Client: What surface does this nanobody cover? The target is an antibiotic biosynthesis monooxygenase from Actinomycetes, possibly just one domain.

Target sequence: MTVIYRVDKFVVPEQARDQFWTNVRWTHSVLRSQPGFLDDVLLEKQSGPGRFNIVTIVRWSSTDDLTAAGTAVEKAHHAAAFQPAEFFRSAGIEADLGNYIAAQP

Starting nanobody: QVKLEESGGGLVQAGGSLRLSCAASGSISSLVLMGWFRQAPGKEREFVADILLSNGSAYYADSVKGRFTIYRDNYKNTVYLQMNSLKPEDTAVYYCNAIDKKSRKEYWGQGTQVTVSS

Here is the predicted structure of the unmutated complex.
């Protein structure tokens, strides 16, 4: 079994922070209810020169569970007429999304 | 427009129990998540628990897990926080919070004081 790390990195402008976190709380509440959810970590940049100021990490027991959870979130967003890409564009939010596995250096 | 009204706070001895209630009114058909935060004097507001209204899936902060239980009524307009085995460090103002999927707005109650004496 290979644990999958979904890592989302964001540049969130100050004026968008409250709305961003509200959407994350909702989205992560759906993720937490899905099969294969292991845990999540929500991070704010404390210091450093990097451009991303918020990072969210979710661990999944399998790629299949990650994919099914993504479908559940898309369904919830669709039912609410919420389009994350449009929200990010209008709020000036940049996103870098990726799935990772633990490295064995 | 959503209004949240908390009740059930009070003074209780350590080891005791309280049940908080949060009643939502107004345009509540599109609420998706309701929960509780708390704030002790001089501290930042912290998450306690929330519940996904669609399926009742609950999530808890580590500090309250096993002692507190969040649940909802049959009409999904009221959530409860059953607080057992209370400790002095649970003393805080408890705020109800709700998220609306339609507006994606976050709503807050006025707070209810919980004081746990040693």
């Amino acid at each position: 079994m290979t644990v999958i790390y979904r890592v989302d990195k964001f540049v969130v402008p100050e004026q968008a922070r409250d709305q961003f976190w509200t959407n994350v709380r909702w989205t992560h509440s759906v993720l937490r209810s899905q099969p294969g959810f292991l845990d999540d970590v929500l991070l704010e940049k404390q210091s450093g020169p990097g451009r991303f100021n918020i990072v969210t990490i979710v661990r999944w027991s399998s790629t299949d569970d990650l994919t099914a959870a993504g479908t559940a979130v898309e369904k919830a967003h669709h039912a609410a007429a919420f389009q994350p890409a449009e929200f990010f564009r209008s709020a000036g939010i940049e996103a870098d999304l990726g799935n990772y596995i633990a490295a064995q250096p | 427009q959503v209004k949240l009204e908390e009740s059930g706070g009070g003074l209780v001895q350590a080891g005791g129990s309280l049940r908080l209630s949060c009643a939502a009114s107004g345009s509540i058909s599109s609420l998706v998540l309701m929960g509780w935060f708390r704030q002790a004097p001089g501290k930042e507001r912290e998450f306690v628990a929330d519940i996904l209204l669609s399926n009742g899936s609950a999530y808890y902060a580590d500090s309250v897990k096993g002692r507190f239980t969040i649940y909802r009524d049959n009409y999904k307009n009221t959530v409860y926080l059953q607080m057992n085995s209370l400790k002095p460090e649970d003393t805080a103002v408890y705020y109800c919070n709700a998220i609306d999927k339609k507006s994606r707005k976050e709503y807050w109650g006025q707070g209810t004081q919980v004081t746990v004496s040693s």

Consultant: It covers a mostly helical patch, where the target's Thr22, Arg25, Trp26, Ser29 and Arg32 line one face, with Phe82 on a nearby loop. All three CDR loops take part, and numbering is sequential along each chain, not an antibody scheme. Every structure and every gain or loss in binding here is computed, with no measurement to confirm it.

Client: The first round changes the nanobody's isoleucine 99 to threonine. What happens?

Consultant: Predicted binding is much weaker. Ile99, in CDR3, rests against the target's Thr22 and Arg25, and with threonine the complex has no reliable placement. A smaller, more polar side chain probably covers that spot poorly. The start remains the working design.

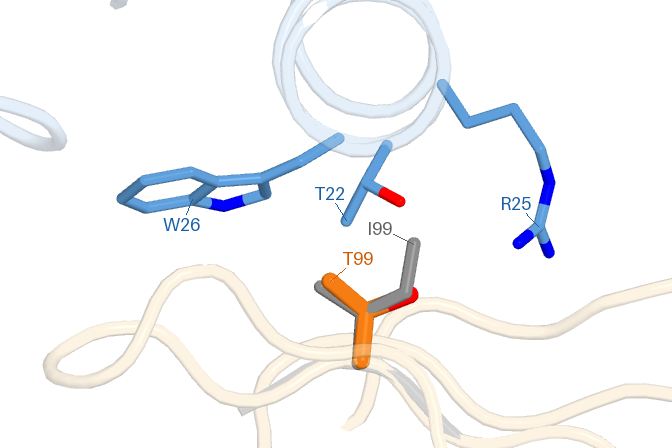
Isoleucine 99 to threonine, overlaid on the earlier pose near target Thr22, Arg25 and Trp26, with the old side chain gray, the new one orange and target residues blue. Here and below, any dashes link polar atoms that lie close in one sampled model; some don't hold up in repeat predictions, and the text doesn't count them.

Client: And lysine 101 to methionine?

Consultant: The modelled interface improves greatly, and this becomes the working design. The CDR3 lysine touches the target's Trp26 and Ala80, whereas methionine lies against Asn23, Trp26 and Phe82. A flexible, uncharged chain likely suits these aromatic neighbours. The binder's Asn55 also gains a hydrogen bond to target Ser33.

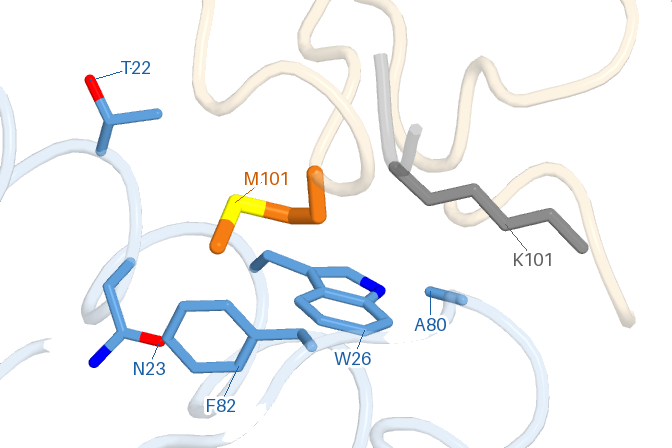
Lysine 101 to methionine, with target Asn23, Trp26, Ala80 and Phe82.

Client: What about aspartate 50 to leucine?

Consultant: It underperforms badly in silico. Asp50, in CDR2, forms a salt bridge with the target's Arg25. Leucine cannot balance that charge, which may be why the variant finds no dependable pose.

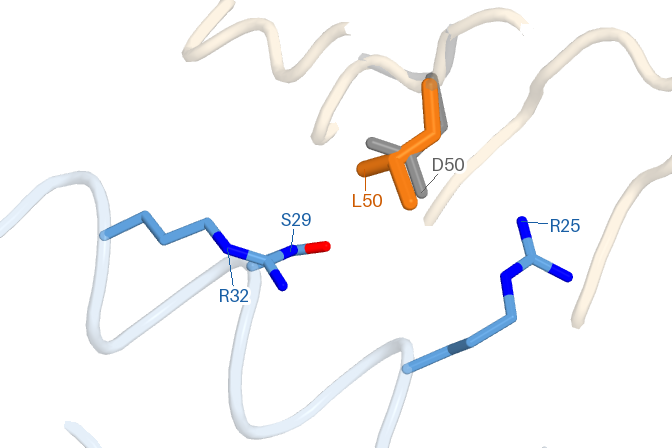
Aspartate 50 to leucine, overlaid on the earlier pose near target Arg25, Ser29 and Arg32.

Client: Next come serine 57 to tyrosine and arginine 104 to proline, together.

Consultant: The pair is predicted to stabilize the complex, and both carry forward. In CDR2, serine touches the target's Ser33; tyrosine keeps that, leans on Arg32 and hydrogen bonds to its backbone. In CDR3, proline trades arginine's contact with target Phe82 for Gln19 and Phe87. The binder's Leu33 also reaches target Trp26, and its Ser103 backbone hydrogen bonds to Gln19. Either change, or both, could be responsible.

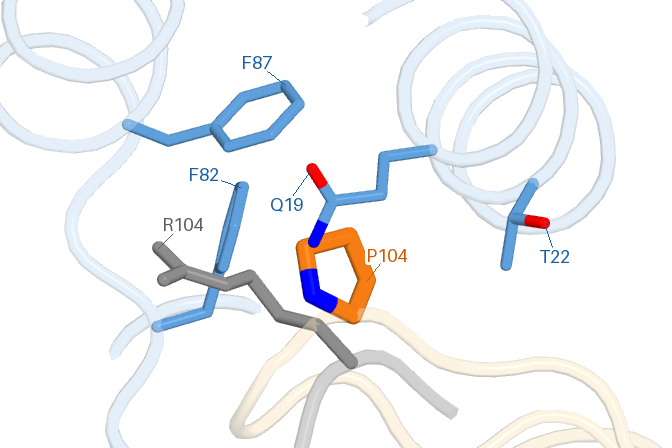
Arginine 104 to proline, with target Gln19, Phe82 and Phe87.

Client: How about asparagine 97 to tryptophan with isoleucine 99 to tryptophan?

Consultant: The modelled interface deteriorates sharply, leaving no trustworthy pose. In the working design both CDR3 residues meet the target's Arg25, Asn97 through a hydrogen bond. Two bulky rings may overcrowd that area, though their effects cannot be separated.

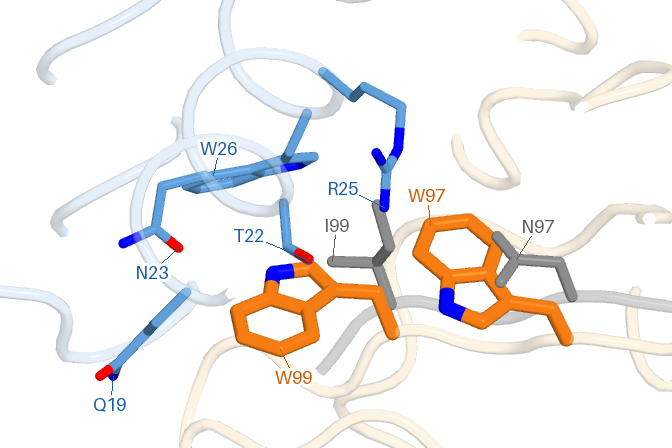
Asparagine 97 and isoleucine 99 to tryptophan, with target Thr22, Arg25 and Trp26.

Client: What does tyrosine 59 to arginine do?

Consultant: Predicted binding is weaker. This CDR2 tyrosine lies against the target's Arg32. Arginine touches target Leu42 but brings positive charge near Arg25 and Arg32, so repulsion is plausible. The binder shifts, and its Val32 and Leu33 lose target Trp26.

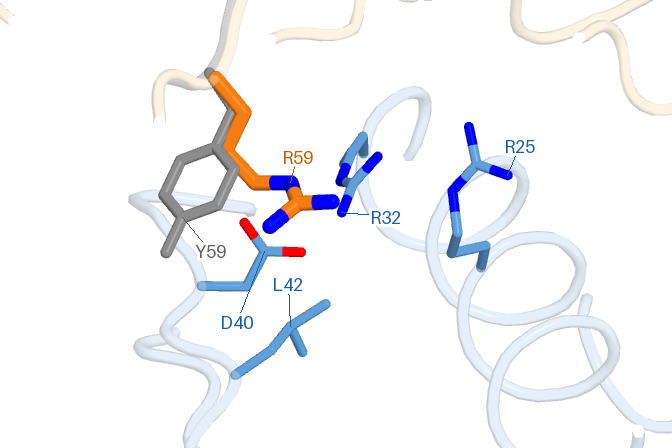
Tyrosine 59 to arginine, with the old binder overlaid on the new pose near target Arg25, Arg32 and Leu42.

Client: Suppose we return methionine 101 to lysine.

Consultant: That underperforms the working design in silico. Lysine touches the target's Trp26 and Ala80 but gives up Asn23 and Phe82, and the binder's Leu33 loses Trp26. This supports a preference for methionine among those rings.

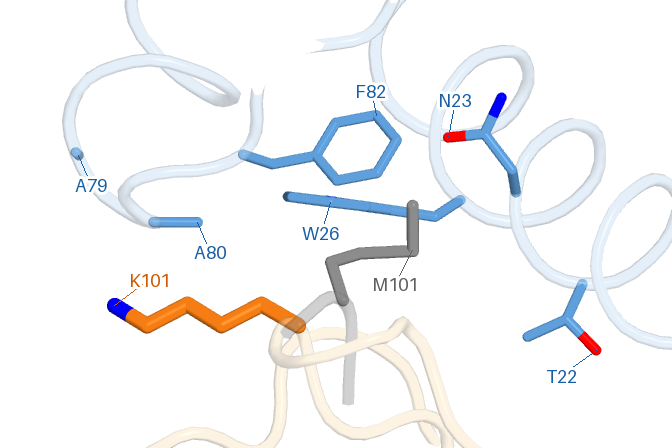
Methionine 101 to lysine, with target Asn23, Trp26, Ala80 and Phe82.

Client: And leucine 33 to glycine plus tyrosine 57 to arginine?

Consultant: Together they are predicted to destabilize the complex severely, and no clear pose emerges. Glycine removes the CDR1 side chain covering the target's Arg25, Trp26 and Ser29. Arginine replaces the ring beside target Arg32 with a like charge. Either could do the damage.

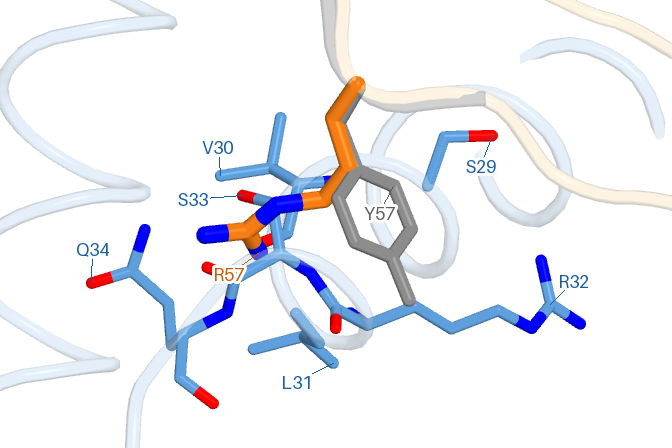
Tyrosine 57 to arginine, overlaid on the earlier pose near target Arg32 and Ser33.

Client: What comes of valine 32 to glutamine with proline 104 to arginine?

Consultant: The modelled interface deteriorates. Glutamine, in CDR1, still touches the target's Trp26, as valine does. Arginine keeps target Phe87 but loses Gln19, and the binder's Ser103 loses its hydrogen bond there. Proline's rigidity may hold that loop in place, but this round does not isolate it.

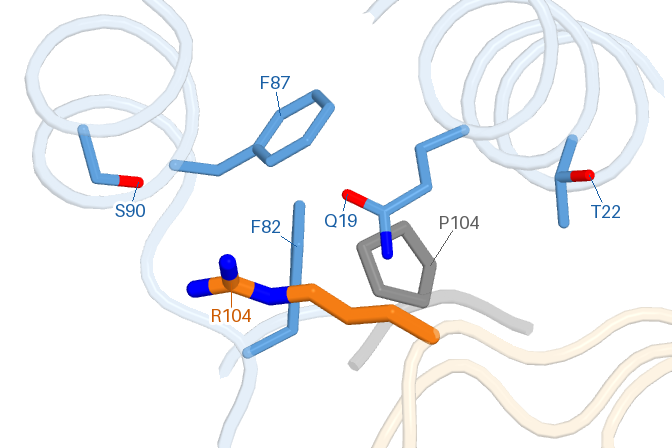
Proline 104 to arginine, with target Gln19, Phe82 and Phe87.

Client: How do asparagine 55 to arginine and tyrosine 59 to valine fare together?

Consultant: Predicted binding weakens. Position 55, in CDR2, swaps a hydrogen bond with the target's Ser33 for one with the Arg32 backbone. Valine only grazes target Arg32 and Asp40. Losing the tyrosine's broad face could explain the result, as could the added positive charge.

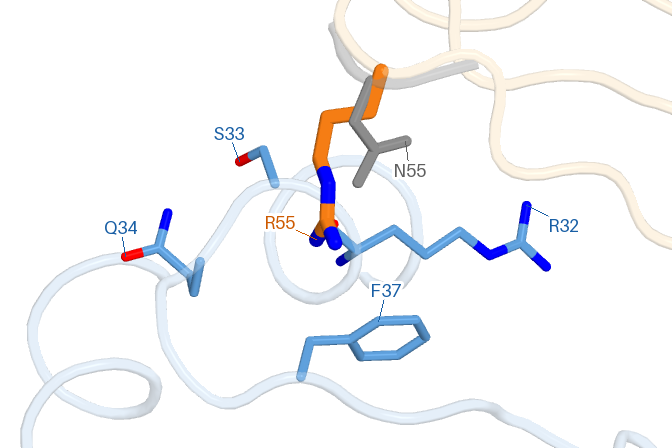
Asparagine 55 to arginine, with the old binder overlaid on the new pose near target Arg32 and Ser33.

Client: What about leucine 52 to isoleucine?

Consultant: It outperforms the working design in silico and replaces it. This CDR2 position moves from the target's Ser29 and Val30 to Trp26 and Ser29. Meanwhile the binder's Met101 gains target Ala80 and Pro104 gains Thr22 and Phe82, although Leu33 leaves Arg25. The two side chains are the same size, so branching nearer the backbone seems to give a better fit.

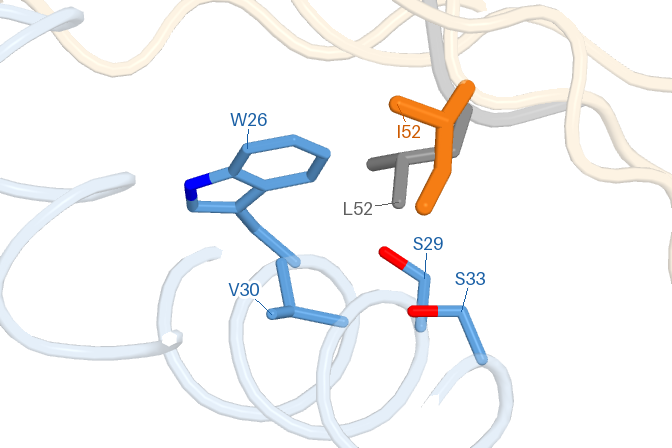
Leucine 52 to isoleucine, with target Trp26, Ser29 and Val30.

Client: Then leucine 33 to threonine, along with asparagine 97 to glutamate?

Consultant: Predicted binding is far weaker, with no credible pose. Threonine offers less nonpolar surface to the target's Trp26 and Ser29. Glutamate might in principle pair with target Arg25, replacing asparagine's hydrogen bond, but this combination shows no such benefit.

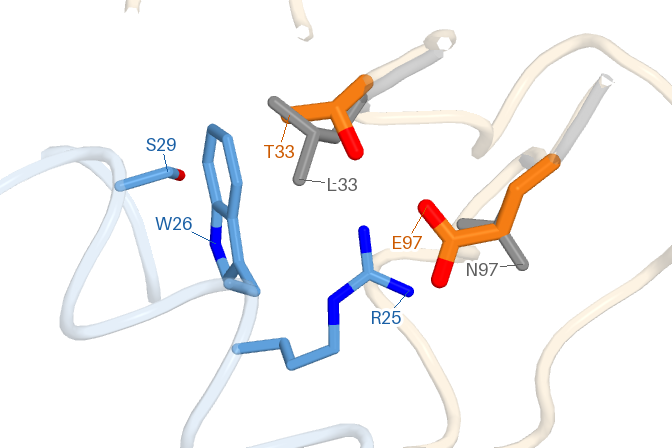
Leucine 33 to threonine and asparagine 97 to glutamate, overlaid on the earlier pose near target Arg25, Trp26 and Ser29.

Client: And leucine 33 to threonine with tyrosine 57 to leucine?

Consultant: This pair underperforms heavily in silico and cannot be placed reliably. Leucine lacks the ring and hydroxyl that tyrosine offers the target's Arg32. Threonine is common to this round and the previous one, which makes it suspect, but it never appears alone.

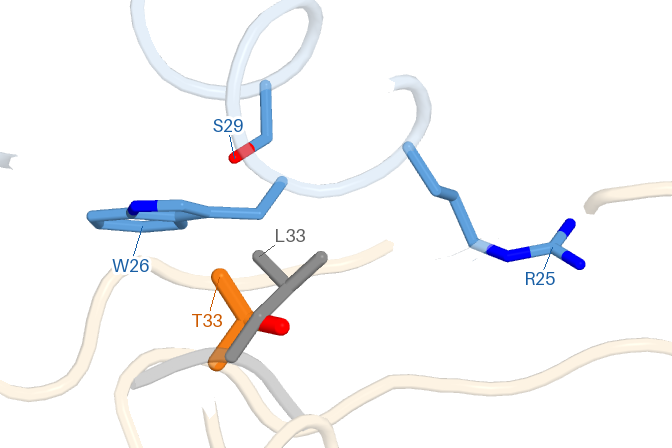
Leucine 33 to threonine, with target Arg25, Trp26 and Ser29.

Client: What of aspartate 50 to proline with isoleucine 52 to valine?

Consultant: The modelled interface deteriorates drastically, and the pose is uncertain. Asp50 by now only brushes the target's Arg25, but proline removes its charge and may distort the strand. Valine has less reach toward target Trp26 and Ser29. Both explanations remain open.

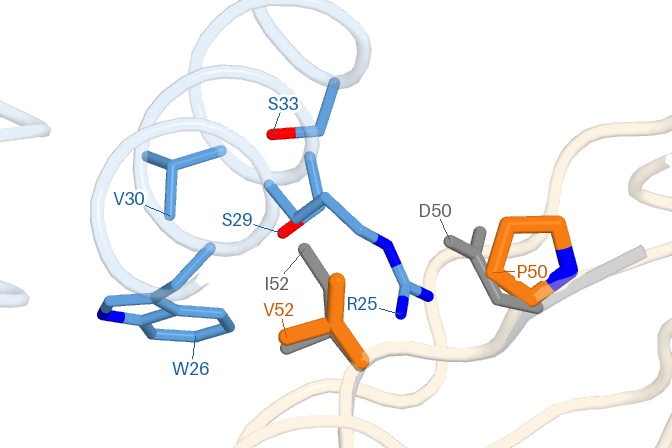
Aspartate 50 to proline and isoleucine 52 to valine, overlaid on the earlier pose near target Arg25, Trp26 and Ser29.

Client: How does methionine 101 to tyrosine do?

Consultant: It is predicted to destabilize the complex greatly. Methionine nestles among the target's Asn23, Trp26, Ala80 and Phe82, while tyrosine just skims Trp26 and Ala80. The binder shifts, and its Val32 and Leu33 leave Trp26, though Asp50 gains a salt bridge with target Arg32. The rigid ring probably does not fit.

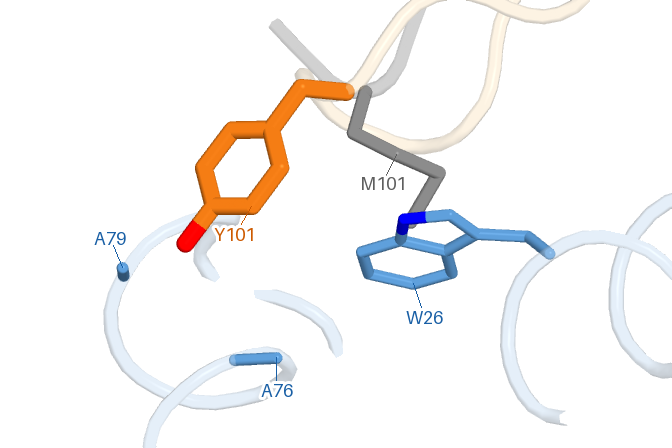
Methionine 101 to tyrosine, with the old binder overlaid on the new pose near target Trp26, Ala76 and Ala79.

Client: And methionine 101 to lysine, now that Ile52 is present?

Consultant: Predicted binding drops steeply, more than before. Of methionine's partners on the target, lysine keeps only Ala80, losing even Trp26. The same change can evidently carry a different computed cost as its surroundings change.

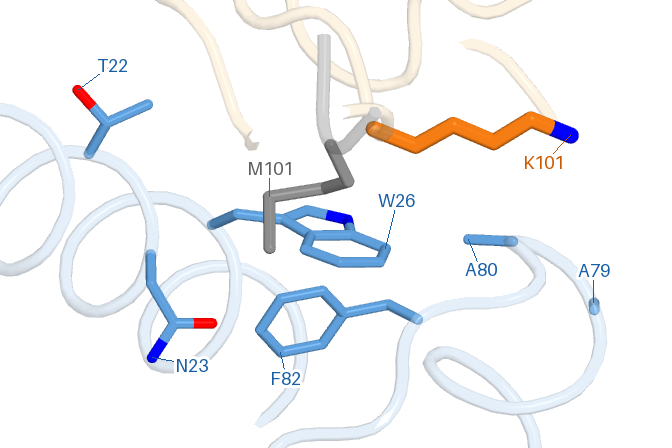
Methionine 101 to lysine, with target Asn23, Trp26, Ala80 and Phe82.

Client: What happens with leucine 33 to serine?

Consultant: It underperforms in silico. Serine hydrogen bonds to the target's Ser29 but abandons Trp26. The pose shifts, the binder's Val32 and Ile52 also lose Trp26, and Tyr57 loses its backbone bond to target Arg32. New polar contacts, including an Asp50 salt bridge to that arginine, apparently do not compensate.

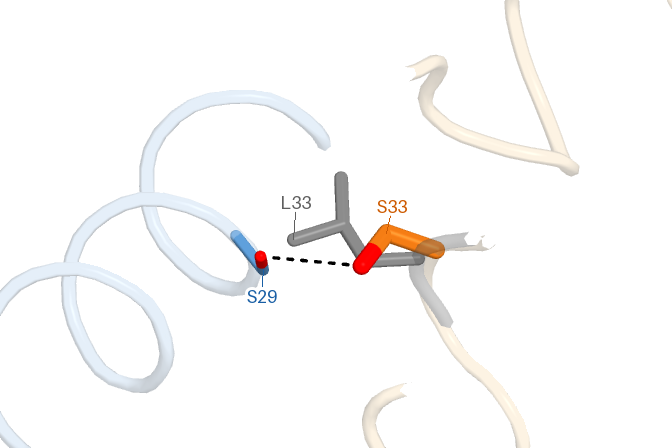
Leucine 33 to serine, with the old binder overlaid on the new pose near target Ser29.

Client: And leucine 33 to valine?

Consultant: The modelled interface deteriorates. Valine keeps the target's Trp26 but loses Ser29, while the binder's Ile99 gains Trp26 and loses Thr22. Being nonpolar seems insufficient here without leucine's length.

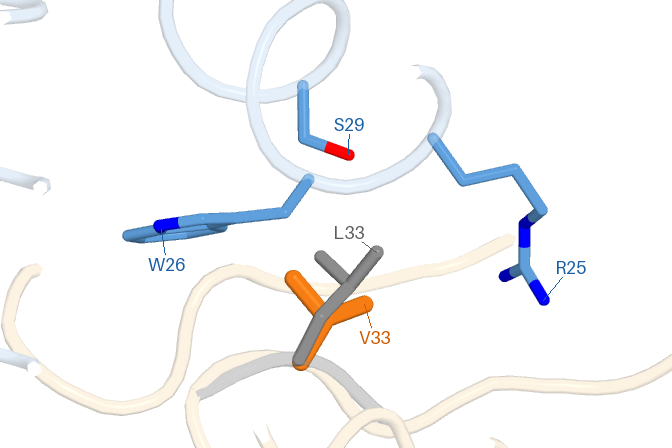
Leucine 33 to valine, with target Arg25, Trp26 and Ser29.

Client: Which design is best overall?

Consultant: The one combining leucine 52 to isoleucine, serine 57 to tyrosine, lysine 101 to methionine and arginine 104 to proline. It far outperforms the start in silico, with a confidently modelled interface.

Its sequence: QVKLEESGGGLVQAGGSLRLSCAASGSISSLVLMGWFRQAPGKEREFVADIILSNGYAYYADSVKGRFTIYRDNYKNTVYLQMNSLKPEDTAVYYCNAIDMKSPKEYWGQGTQVTVSS

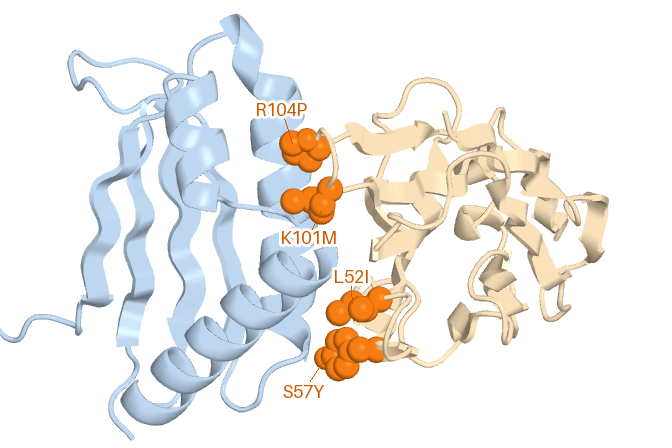
The whole final complex, with the target pale blue, the binder pale orange and side chains that differ from the start as orange spheres.

Client: So what does this target want from a binder?

Consultant: The predictions favor nonpolar side chains of the right shape around the target's Trp26, supplied by the binder's Val32, Leu33, Ile52 and flexible Met101. At target Arg25, they favor keeping polar and acidic partners, the binder's Asn97, Glu106 and nearby Asp50, with Phe37 and Ile99 alongside. Glu106 and Phe37 are never varied, so their importance is inferred from contacts alone.

Toward the edges, they favor the binder's Tyr57 and Tyr59 against target Arg32, and compact Pro104 by target Gln19, Thr22, Phe82 and Phe87, although the evidence for positions 57 and 104 comes from paired changes. They disfavor shortening the binder's Leu33, putting threonine at 99, removing the acid at 50, crowding 97 and 99 with large rings, placing lysine or tyrosine at 101, and bringing positive charge close to the target's arginines.